# Redesigning a two-helix interface on a DUF3846 domain protein

Two neighboring aspartates stand out on this target site. They sit on a strand that soon turns greasy, so a binder here has to deal with negative charge and hydrophobic surface side by side. The target is a DUF3846 domain-containing protein from Pseudoduganella, and the binder is a 94-residue minibinder.

Target sequence: MNQPLPDERILTALRIEVDPIPEDARGTRFTMVDENGESLTAPVSLRAGELENLHDVLGKIATHASPAAGALPFGMPDEPRVILGFDDYVSPNFLLYCTFALPSGDGGYLPVTARALVPDAALARLVEALGQVRDAGQGMADWTVAG

Starting binder: MDEFIKNIKEKAKNMGNPRRFIQILRFIVRVFKRQLNNSEFKELLEEFIEIVKEVLKKKKDDGDDDDPDGDDDPDVKDLRDFLRYLKKLLKKAQ

Here is the predicted structure of the unmutated complex.
Amino acid sequence: MNQPLPDERILTALRIEVDPIPEDARGTRFTMVDENGESLTAPVSLRAGELENLHDVLGKIATHASPAAGALPFGMPDEPRVILGFDDYVSPNFLLYCTFALPSGDGGYLPVTARALVPDAALARLVEALGQVRDAGQGMADWTVAG
Amino acid sequence: MDEFIKNIKEKAKNMGNPRRFIQILRFIVRVFKRQLNNSEFKELLEEFIEIVKEVLKKKKDDGDDDDPDGDDDPDVKDLRDFLRYLKKLLKKAQ
Repeated sequence: MNQPLPDERILTALRIEVDPIPEDARGTRFTMVDENGESLTAPVSLRAGELENLHDVLGKIATHASPAAGALPFGMPDEPRVILGFDDYVSPNFLLYCTFALPSGDGGYLPVTARALVPDAALARLVEALGQVRDAGQGMADWTVAG
Repeated sequence: MDEFIKNIKEKAKNMGNPRRFIQILRFIVRVFKRQLNNSEFKELLEEFIEIVKEVLKKKKDDGDDDDPDGDDDPDVKDLRDFLRYLKKLLKKAQ
């Protein structure tokens, strides 16, 4: 058998910057930072209600009101895709992942994924940061897994 | 940590996919190597070693029809390789 698959990147930080609501779609930039300090930014458009839904879904997971399962895709068909989701839940920690599917320049997509083992308190900080952006109608949720 | 280890033990009891289980634990080890102090990390490794040993023991006990050379089972090989990896990390943490 060949060697084991390469280890996946460790997500150490996530930044979600949300513009004021424009006429048709809310411009948003997701930035993920891995364990080597490398970052990637994916600009996407959020549809009405998507920020609020992200906050609601994460909030229910963070309070254990819903299982940590599923994924939330973002992006219009001709934009980069951002997927924020849960791999698994091993209480009191969540396995969260972030995938950017970026255009490769030859018609395909190049997915980049980072994952985090997220303690309950860390997920709560992300939920609080997203709540502040939701309440303000714009802004930046700037979150580190370690705090 | 005690609750976390308890919950991992429960996942190990109902493990249908040893490769996914190993993948999850390997990821957790990599994360905690960066976050825990040396004493806490050693404790994690010791707990994971014991969990993997129990999983291996259970697979051998359940394999009555298996070839006497159970090392050919890909799941057993993967678990043994992971156990070796954990033991190597524990030795380095001394």

The aspartates are D87 and D88 of the target. Beyond them come Y89 and V90, then a short loop, S91 and P92. A second strand region offers R115, A116 and L117, and the loops add D7, E8, I10 and E35. The starting binder meets this surface with its first two helices. Helix 1 places F4 and K11 near V90 and D88, while helix 2 runs F27, R30, V31 and R34 along I10, L117 and E35.

Everything here is computed, not measured: the structures are models, and each effect is read from how a structure prediction model judges the interface. Each trial changes the template, meaning the best design so far, and a variant becomes the new template only if it is predicted to do better.

1. Trial 1 is R34K, on helix 2. The effect of the mutation on predicted binding is favorable, and K34 enters the template. In the starting design, binder R34 lies against target E35 and hydrogen-bonds to its backbone. K34 keeps the contact and the positive charge but loses the hydrogen bond, and nearby V31 no longer reaches L117. The contacts don't explain the gain.

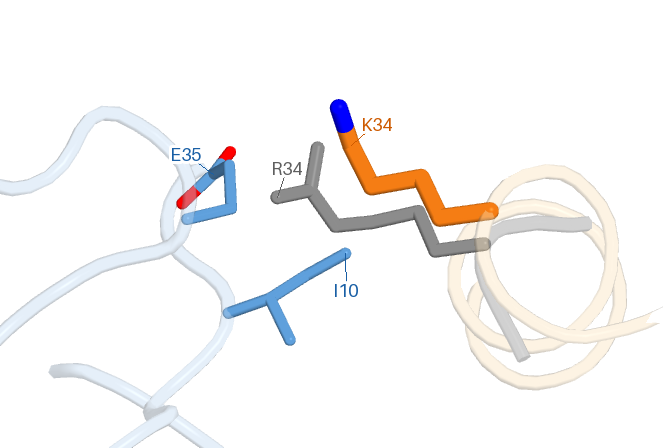
R34K beside target residues I10 and E35, with the old side chain in gray, the new one in orange and the target's residues in blue. Dashes in these pictures mark polar contacts in a single prediction; only those that persist from model to model count as bonds in the text.

2. Trial 2 is F4L/Q23R, joining helix 1 and helix 2. When both mutations are applied, contact with the target is expected to weaken, so the template stays. F4 touches V90, P92, N93 and L117 of the target; L4 keeps only V90. R23 gives up a contact with P4 for a salt bridge with E8, though it also sits near the like-charged R115. The smaller, non-aromatic leucine probably covers less surface, but the pair can't be separated here.

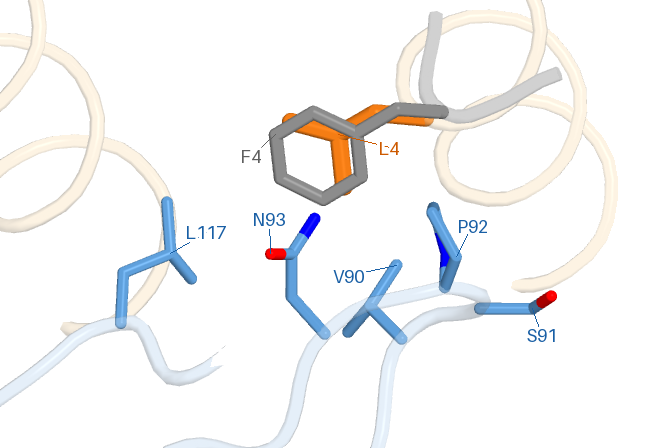
F4L near target residues V90, S91, P92, N93 and L117.

3. Trial 3 is K11R/I24V. In this variant, recognition of the target is predicted to be poorer, and the template is unchanged. On helix 1, K11 forms a salt bridge with target D88 and rests on V90. R11 keeps the salt bridge and adds a hydrogen bond to the backbone of Y89, but leaves V90. On helix 2, V24 still meets L95, as I24 did. The lost contact with V90 may matter more than the added hydrogen bond.

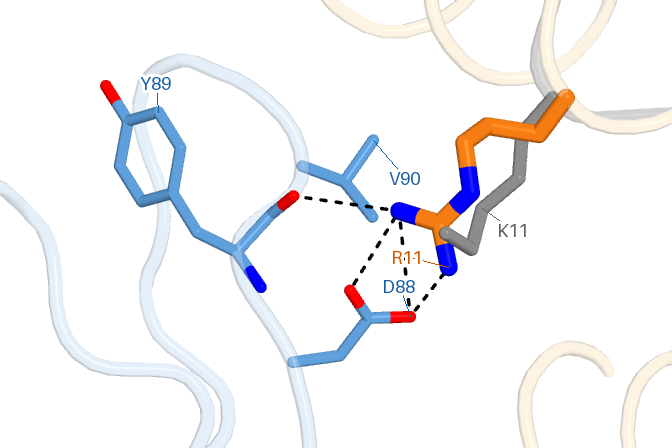
K11R near target residues D88, Y89 and V90.

4. Trial 4 is F4I/F27L. The effect of the two mutations on predicted binding is detrimental, and the template stands. I4 has only faint contact with V90 and N93. On helix 2, F27 spans I10, L95, R115, A116 and L117, whereas L27 reaches only R115 and L117. The whole binder also shifts, and K11 loses its salt bridge with D88. Replacing two aromatic rings with smaller side chains likely leaves hydrophobic surface uncovered, though neither change can be blamed alone.

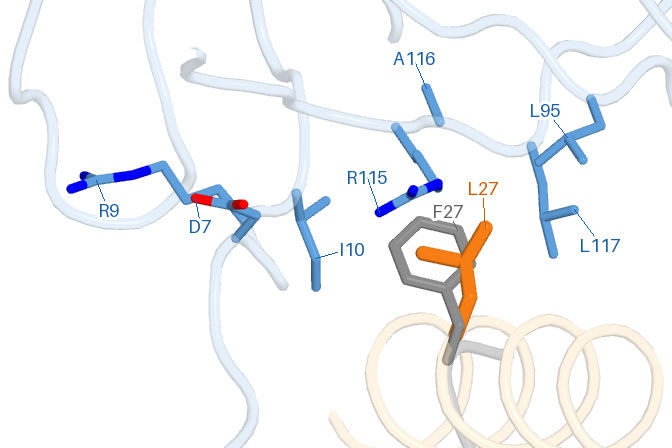
F27L near target residues D7, R9, I10, L95, R115, A116 and L117.

5. Trial 5 is E3H/F4I, two neighbors on helix 1. When both are applied, contact with the target is expected to weaken, and the template carries on as before. E3 hydrogen-bonds to target S91; H3 only grazes S91 and P92. I4 again makes slight contacts where F4 made fuller ones, and K11 comes away from V90. The likely cost is the loss of a polar contact and an aromatic one together.

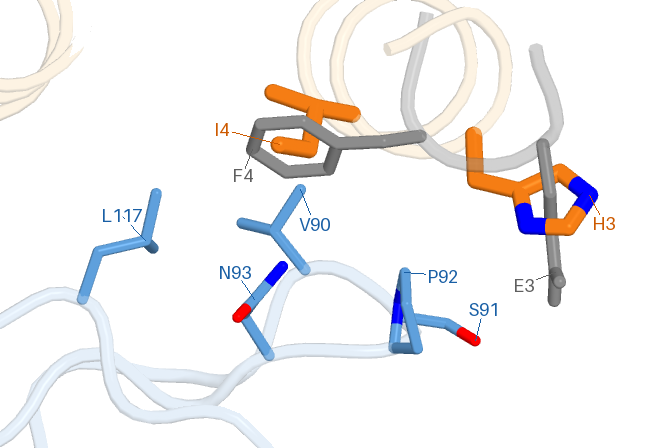
E3H and F4I near target residues V90, S91, P92, N93 and L117.

6. Trial 6 is N7D/I8V, also on helix 1. In this variant, recognition of the target is predicted to be poorer, so neither mutation is kept. Yet D7 of the binder retains N7's hydrogen bond to the backbone of S91 and gains contact with V90. V8 touches V90 as lightly as I8 did. K11 even picks up a hydrogen bond to the backbone of Y89. The contacts don't explain this result.

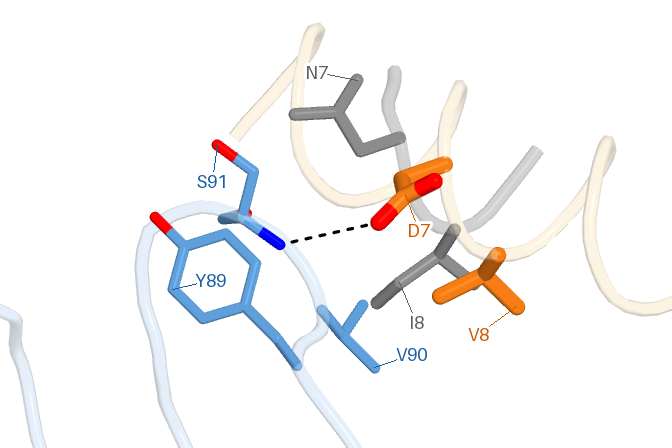
N7D and I8V near target residues Y89, V90 and S91.

7. Trial 7 is E3M, alone on helix 1. The effect on predicted binding is strongly detrimental, and E3 stays in the template. E3's hydrogen bond to S91 disappears, and M3 has no steady contact with the target. K11 also loses both its salt bridge with D88 and its contact with V90. Methionine's uncharged, nonpolar side chain probably can't replace what glutamate offers a serine.

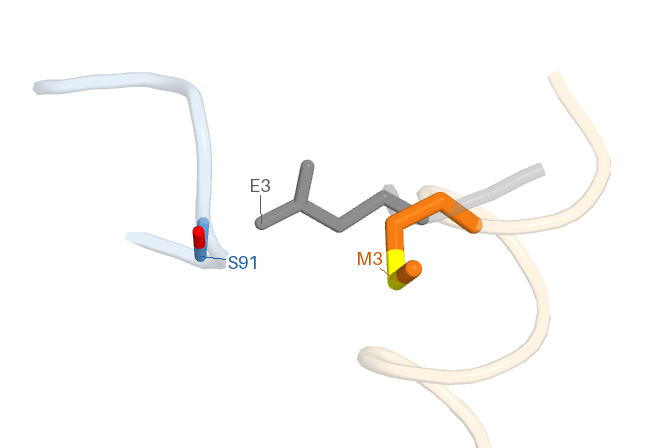
E3M near target residue S91.

8. Trial 8 is Q23R/I24N, side by side on helix 2. When both are applied, contact with the target is expected to strengthen, and the pair joins the template. R23 leaves P4 and sits near the like-charged R115, which looks unhelpful by itself. N24 still lies against L95, as I24 did. Elsewhere, K11 gains a hydrogen bond to the backbone of Y89, R20 meets D87 and R30 meets D7. These new polar and charged contacts may account for the gain, but the trial can't say which mutation matters.

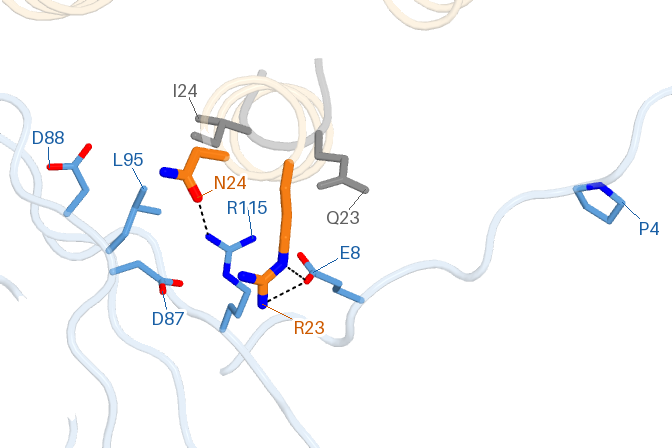
Q23R and I24N near target residues P4, E8, D87, D88, L95 and R115.

9. Trial 9 is K11V/F32K. In this variant, recognition of the target is predicted to be much poorer, and the template is retained. V11 has no steady contact, so the salt bridge with D88 and the hydrogen bond to Y89's backbone both go. On helix 2, F32 rests on L117, but K32 hardly reaches it. F4 also loses P92, N93 and L117. Valine has no charge to offer D88, which probably contributes.

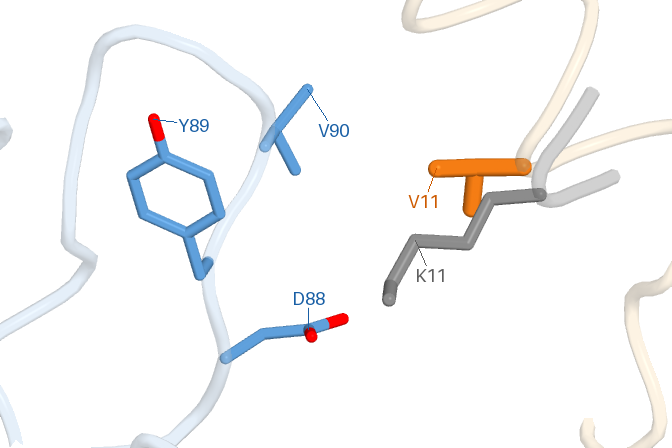
K11V near target residues D88, Y89 and V90.

10. Trial 10 is R30T/V31I, on helix 2. The effect on predicted binding is strongly detrimental, and the template doesn't change. R30 contacts D7 and I10, hydrogen-bonds to the backbone of E8 and forms a salt bridge with E35. T30 touches only E8. I31 keeps V31's contacts with I10 and L117 and adds A116, while K34 takes up a salt bridge with E35. Threonine is short and uncharged, so the loss of R30 is the likelier problem, though the pair leaves some doubt.

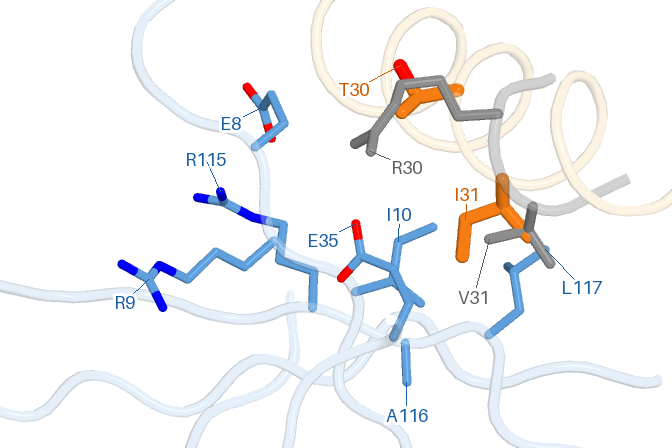
R30T and V31I near target residues E8, R9, I10, E35, R115, A116 and L117.

11. Trial 11 is F4L, this time alone. When it is applied, contact with the target is expected to weaken, and F4 remains in the template. L4 holds on to V90 but loses P92, N93 and L117, and K34 on helix 2 no longer meets E35. With no partner mutation, the poorer result belongs to this substitution. Leucine's smaller, non-aromatic side chain probably can't cover the same patch.

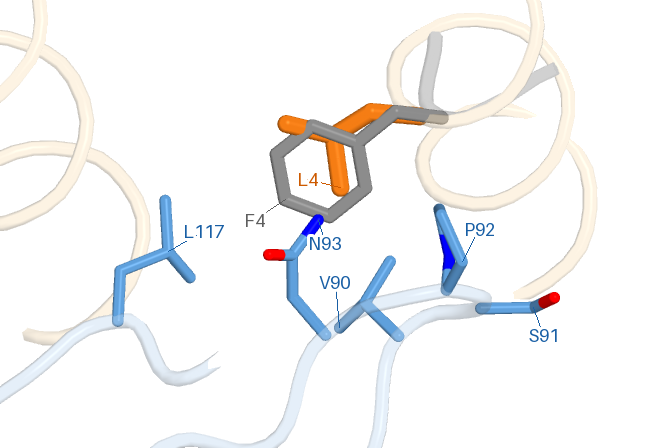
F4L alone, near target residues V90, S91, P92, N93 and L117.

12. Trial 12 is K11R/F27M. In this variant, recognition of the target is predicted to be much poorer, and the template is kept. R11 preserves the salt bridge with D88 and the hydrogen bond to Y89's backbone, but again leaves V90. M27 touches the same I10, L95, R115 and A116 as F27. Around them, F4 loses P92, R30 loses D7 and K34 loses I10. Methionine lacks an aromatic ring, which may matter, but the direct contacts explain little of so large a drop.

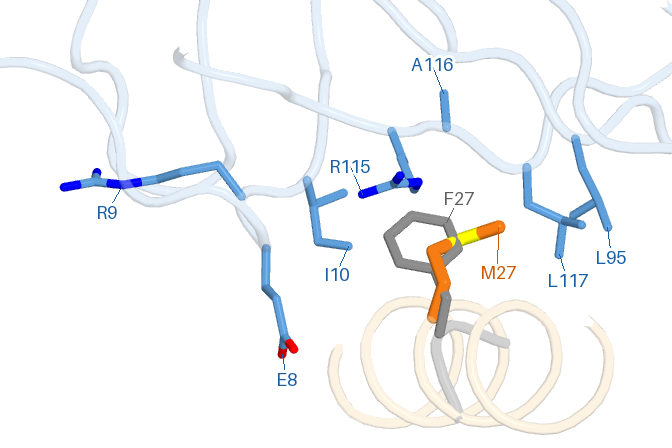
F27M near target residues E8, R9, I10, L95, R115, A116 and L117.

13. Trial 13 is N7A/F27Y. The effect of the pair on predicted binding is strongly detrimental, so the template holds. A7 meets V90 and S91 but can't make N7's side-chain hydrogen bond to the backbone of S91. Y27 gains L117 and hydrogen bonds to the backbone of R115 and A116, yet loses I10. R30 also drops D7, and K34 drops E35. The missing polar group at position 7 is one plausible cause, not a proven one.

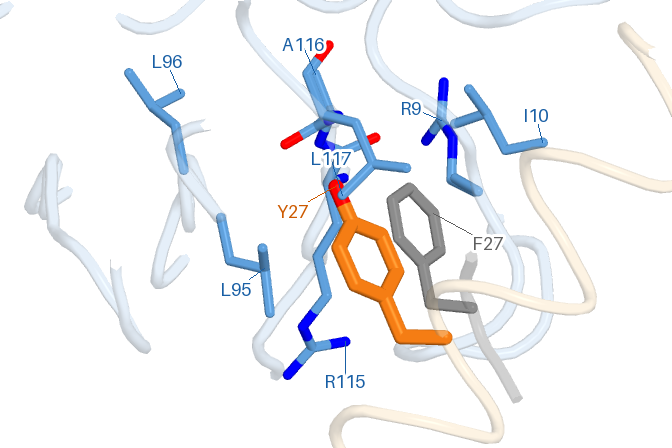
F27Y near target residues R9, I10, L95, L96, R115, A116 and L117.

14. Trial 14 is I8L/R30Y. When both are applied, contact with the target is expected to weaken greatly, and the template is untouched. L8 makes a fuller contact with V90 than I8 does. Y30 keeps I10 and hydrogen-bonds to E35, but loses D7, the backbone of E8 and the salt bridge. Tyrosine is neutral, so it probably can't satisfy this acidic corner as arginine does.

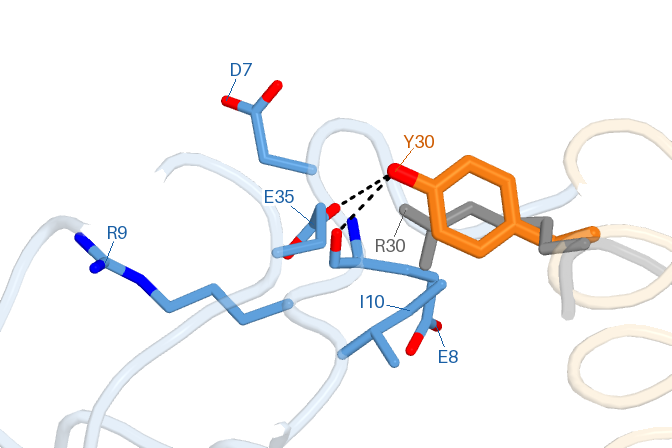
R30Y near target residues D7, E8, R9, I10 and E35.

15. Trial 15 is N7S/D78N. In this variant, recognition of the target is predicted to be better, and both mutations enter the template. S7 keeps the hydrogen bond to the backbone of S91 and adds contact with V90 and S91. Its neighbor E3 now rests on S91 and P92, while R20 loses D87. Position 78, on helix 4, has no steady contact before or after. A small polar side chain seems to suit this spot, though D78N can't be ruled out as a contributor.

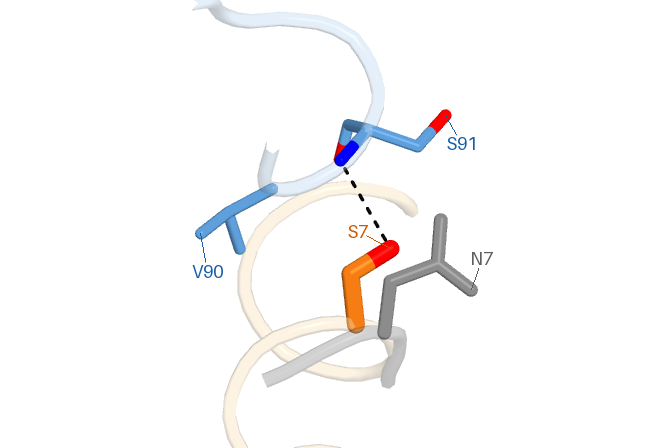
N7S near target residues V90 and S91.

16. Trial 16 is R19Y/P74Q. The effect on predicted binding is neutral, and the template stays as it is. Neither R19, on helix 2, nor P74, on helix 4, has steady contact with the target. Y19 gains L5, and Q74 just brushes N2. Both additions involve the target's early loop, and they appear to add little.

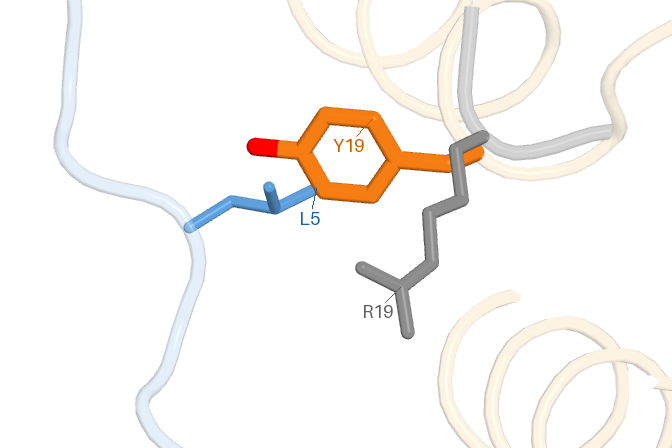
R19Y near target residue L5.

17. Trial 17 is F32W, alone on helix 2. When it is applied, contact with the target is expected to weaken, and F32 is retained. W32 still lies against L117, just as F32 does, while K34 loses E35. Tryptophan is aromatic too, but bulkier, and that extra size may fit less well here.

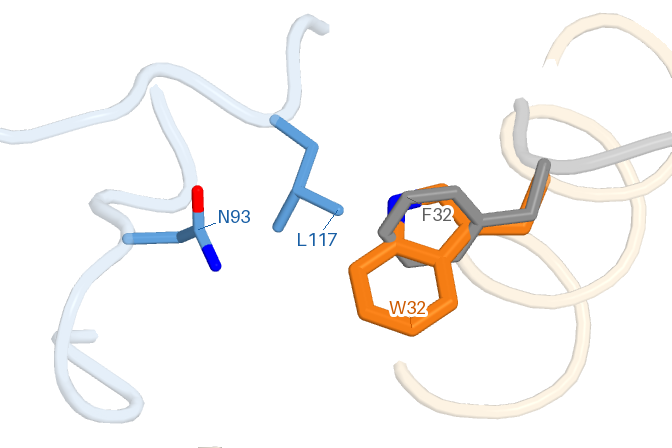
F32W near target residues N93 and L117.

18. Trial 18 is F27Y/V31L. In this variant, recognition of the target is predicted to be much poorer, and the template from trial 15 stands. Y27 keeps L95 and R115 but loses I10 and A116. L31 gains R115 and A116 but gives up L117. N24 gains a hydrogen bond to D88 and K34 a salt bridge with E35, while F4 loses N93 and R23 loses E8. Tyrosine's added polar group may be unwelcome among these hydrophobic contacts.

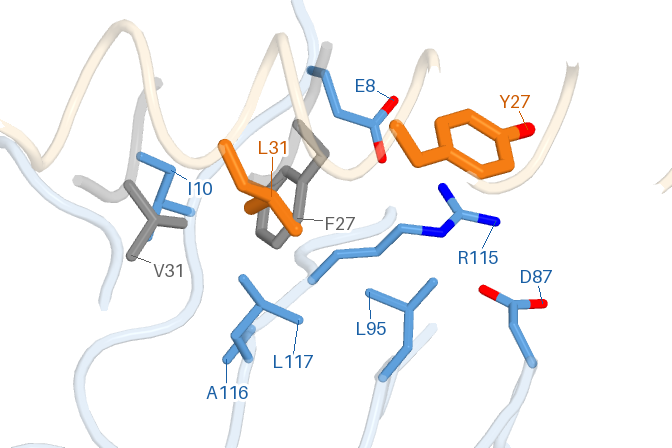
F27Y and V31L near target residues E8, I10, D87, L95, R115, A116 and L117.

The best design overall is therefore the one from trial 15, carrying N7S, Q23R, I24N, R34K and D78N. It is predicted to bind far better than the starting design, and the model is confident about its interface.

Final binder: MDEFIKSIKEKAKNMGNPRRFIRNLRFIVRVFKKQLNNSEFKELLEEFIEIVKEVLKKKKDDGDDDDPDGDDDPDVKNLRDFLRYLKKLLKKAQ

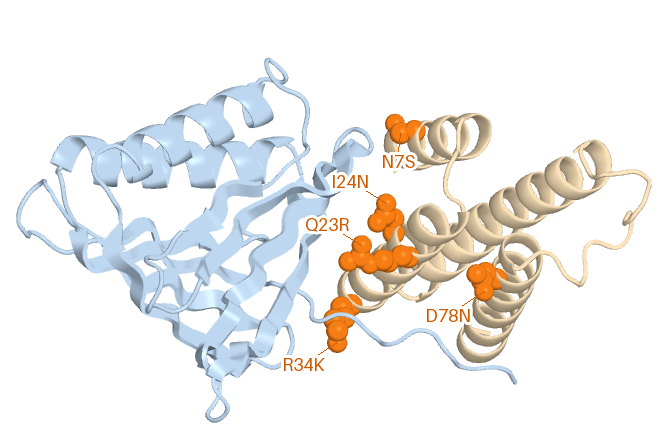
The whole final complex, with the target in pale blue, the binder in pale orange and the side chains that differ from the start as orange spheres.

What does this target want from a binder? On helix 1, the predictions favor phenylalanine at position 4, spread over V90, P92, N93 and L117; leucine does worse even alone. They favor glutamate at position 3, facing S91, over methionine. Position 7 seems to want a small side chain that can hydrogen-bond to the backbone of S91. Serine looks best, but aspartate, tested with I8V, shows that the hydrogen bond alone isn't enough. Lysine at position 11 pairs with D88 while touching V90, and arginine or valine there appears only in poorer pairs.

On helix 2, F27 covers I10, L95, R115 and A116, and every pair that replaces it does worse. R30 answers D7, E8 and E35 with a long, positive side chain; both pairs that remove it fare much worse. Phenylalanine beats tryptophan at position 32, against L117, and lysine beats arginine at position 34, near E35. R23 and N24 are favored together, with their separate shares unknown.

The predictions advise against trimming the aromatic residues, removing positive charge opposite the acidic residues, or putting a nonpolar side chain opposite S91. They also caution against counting contacts alone: several variants keep or gain contacts and are still expected to bind less well.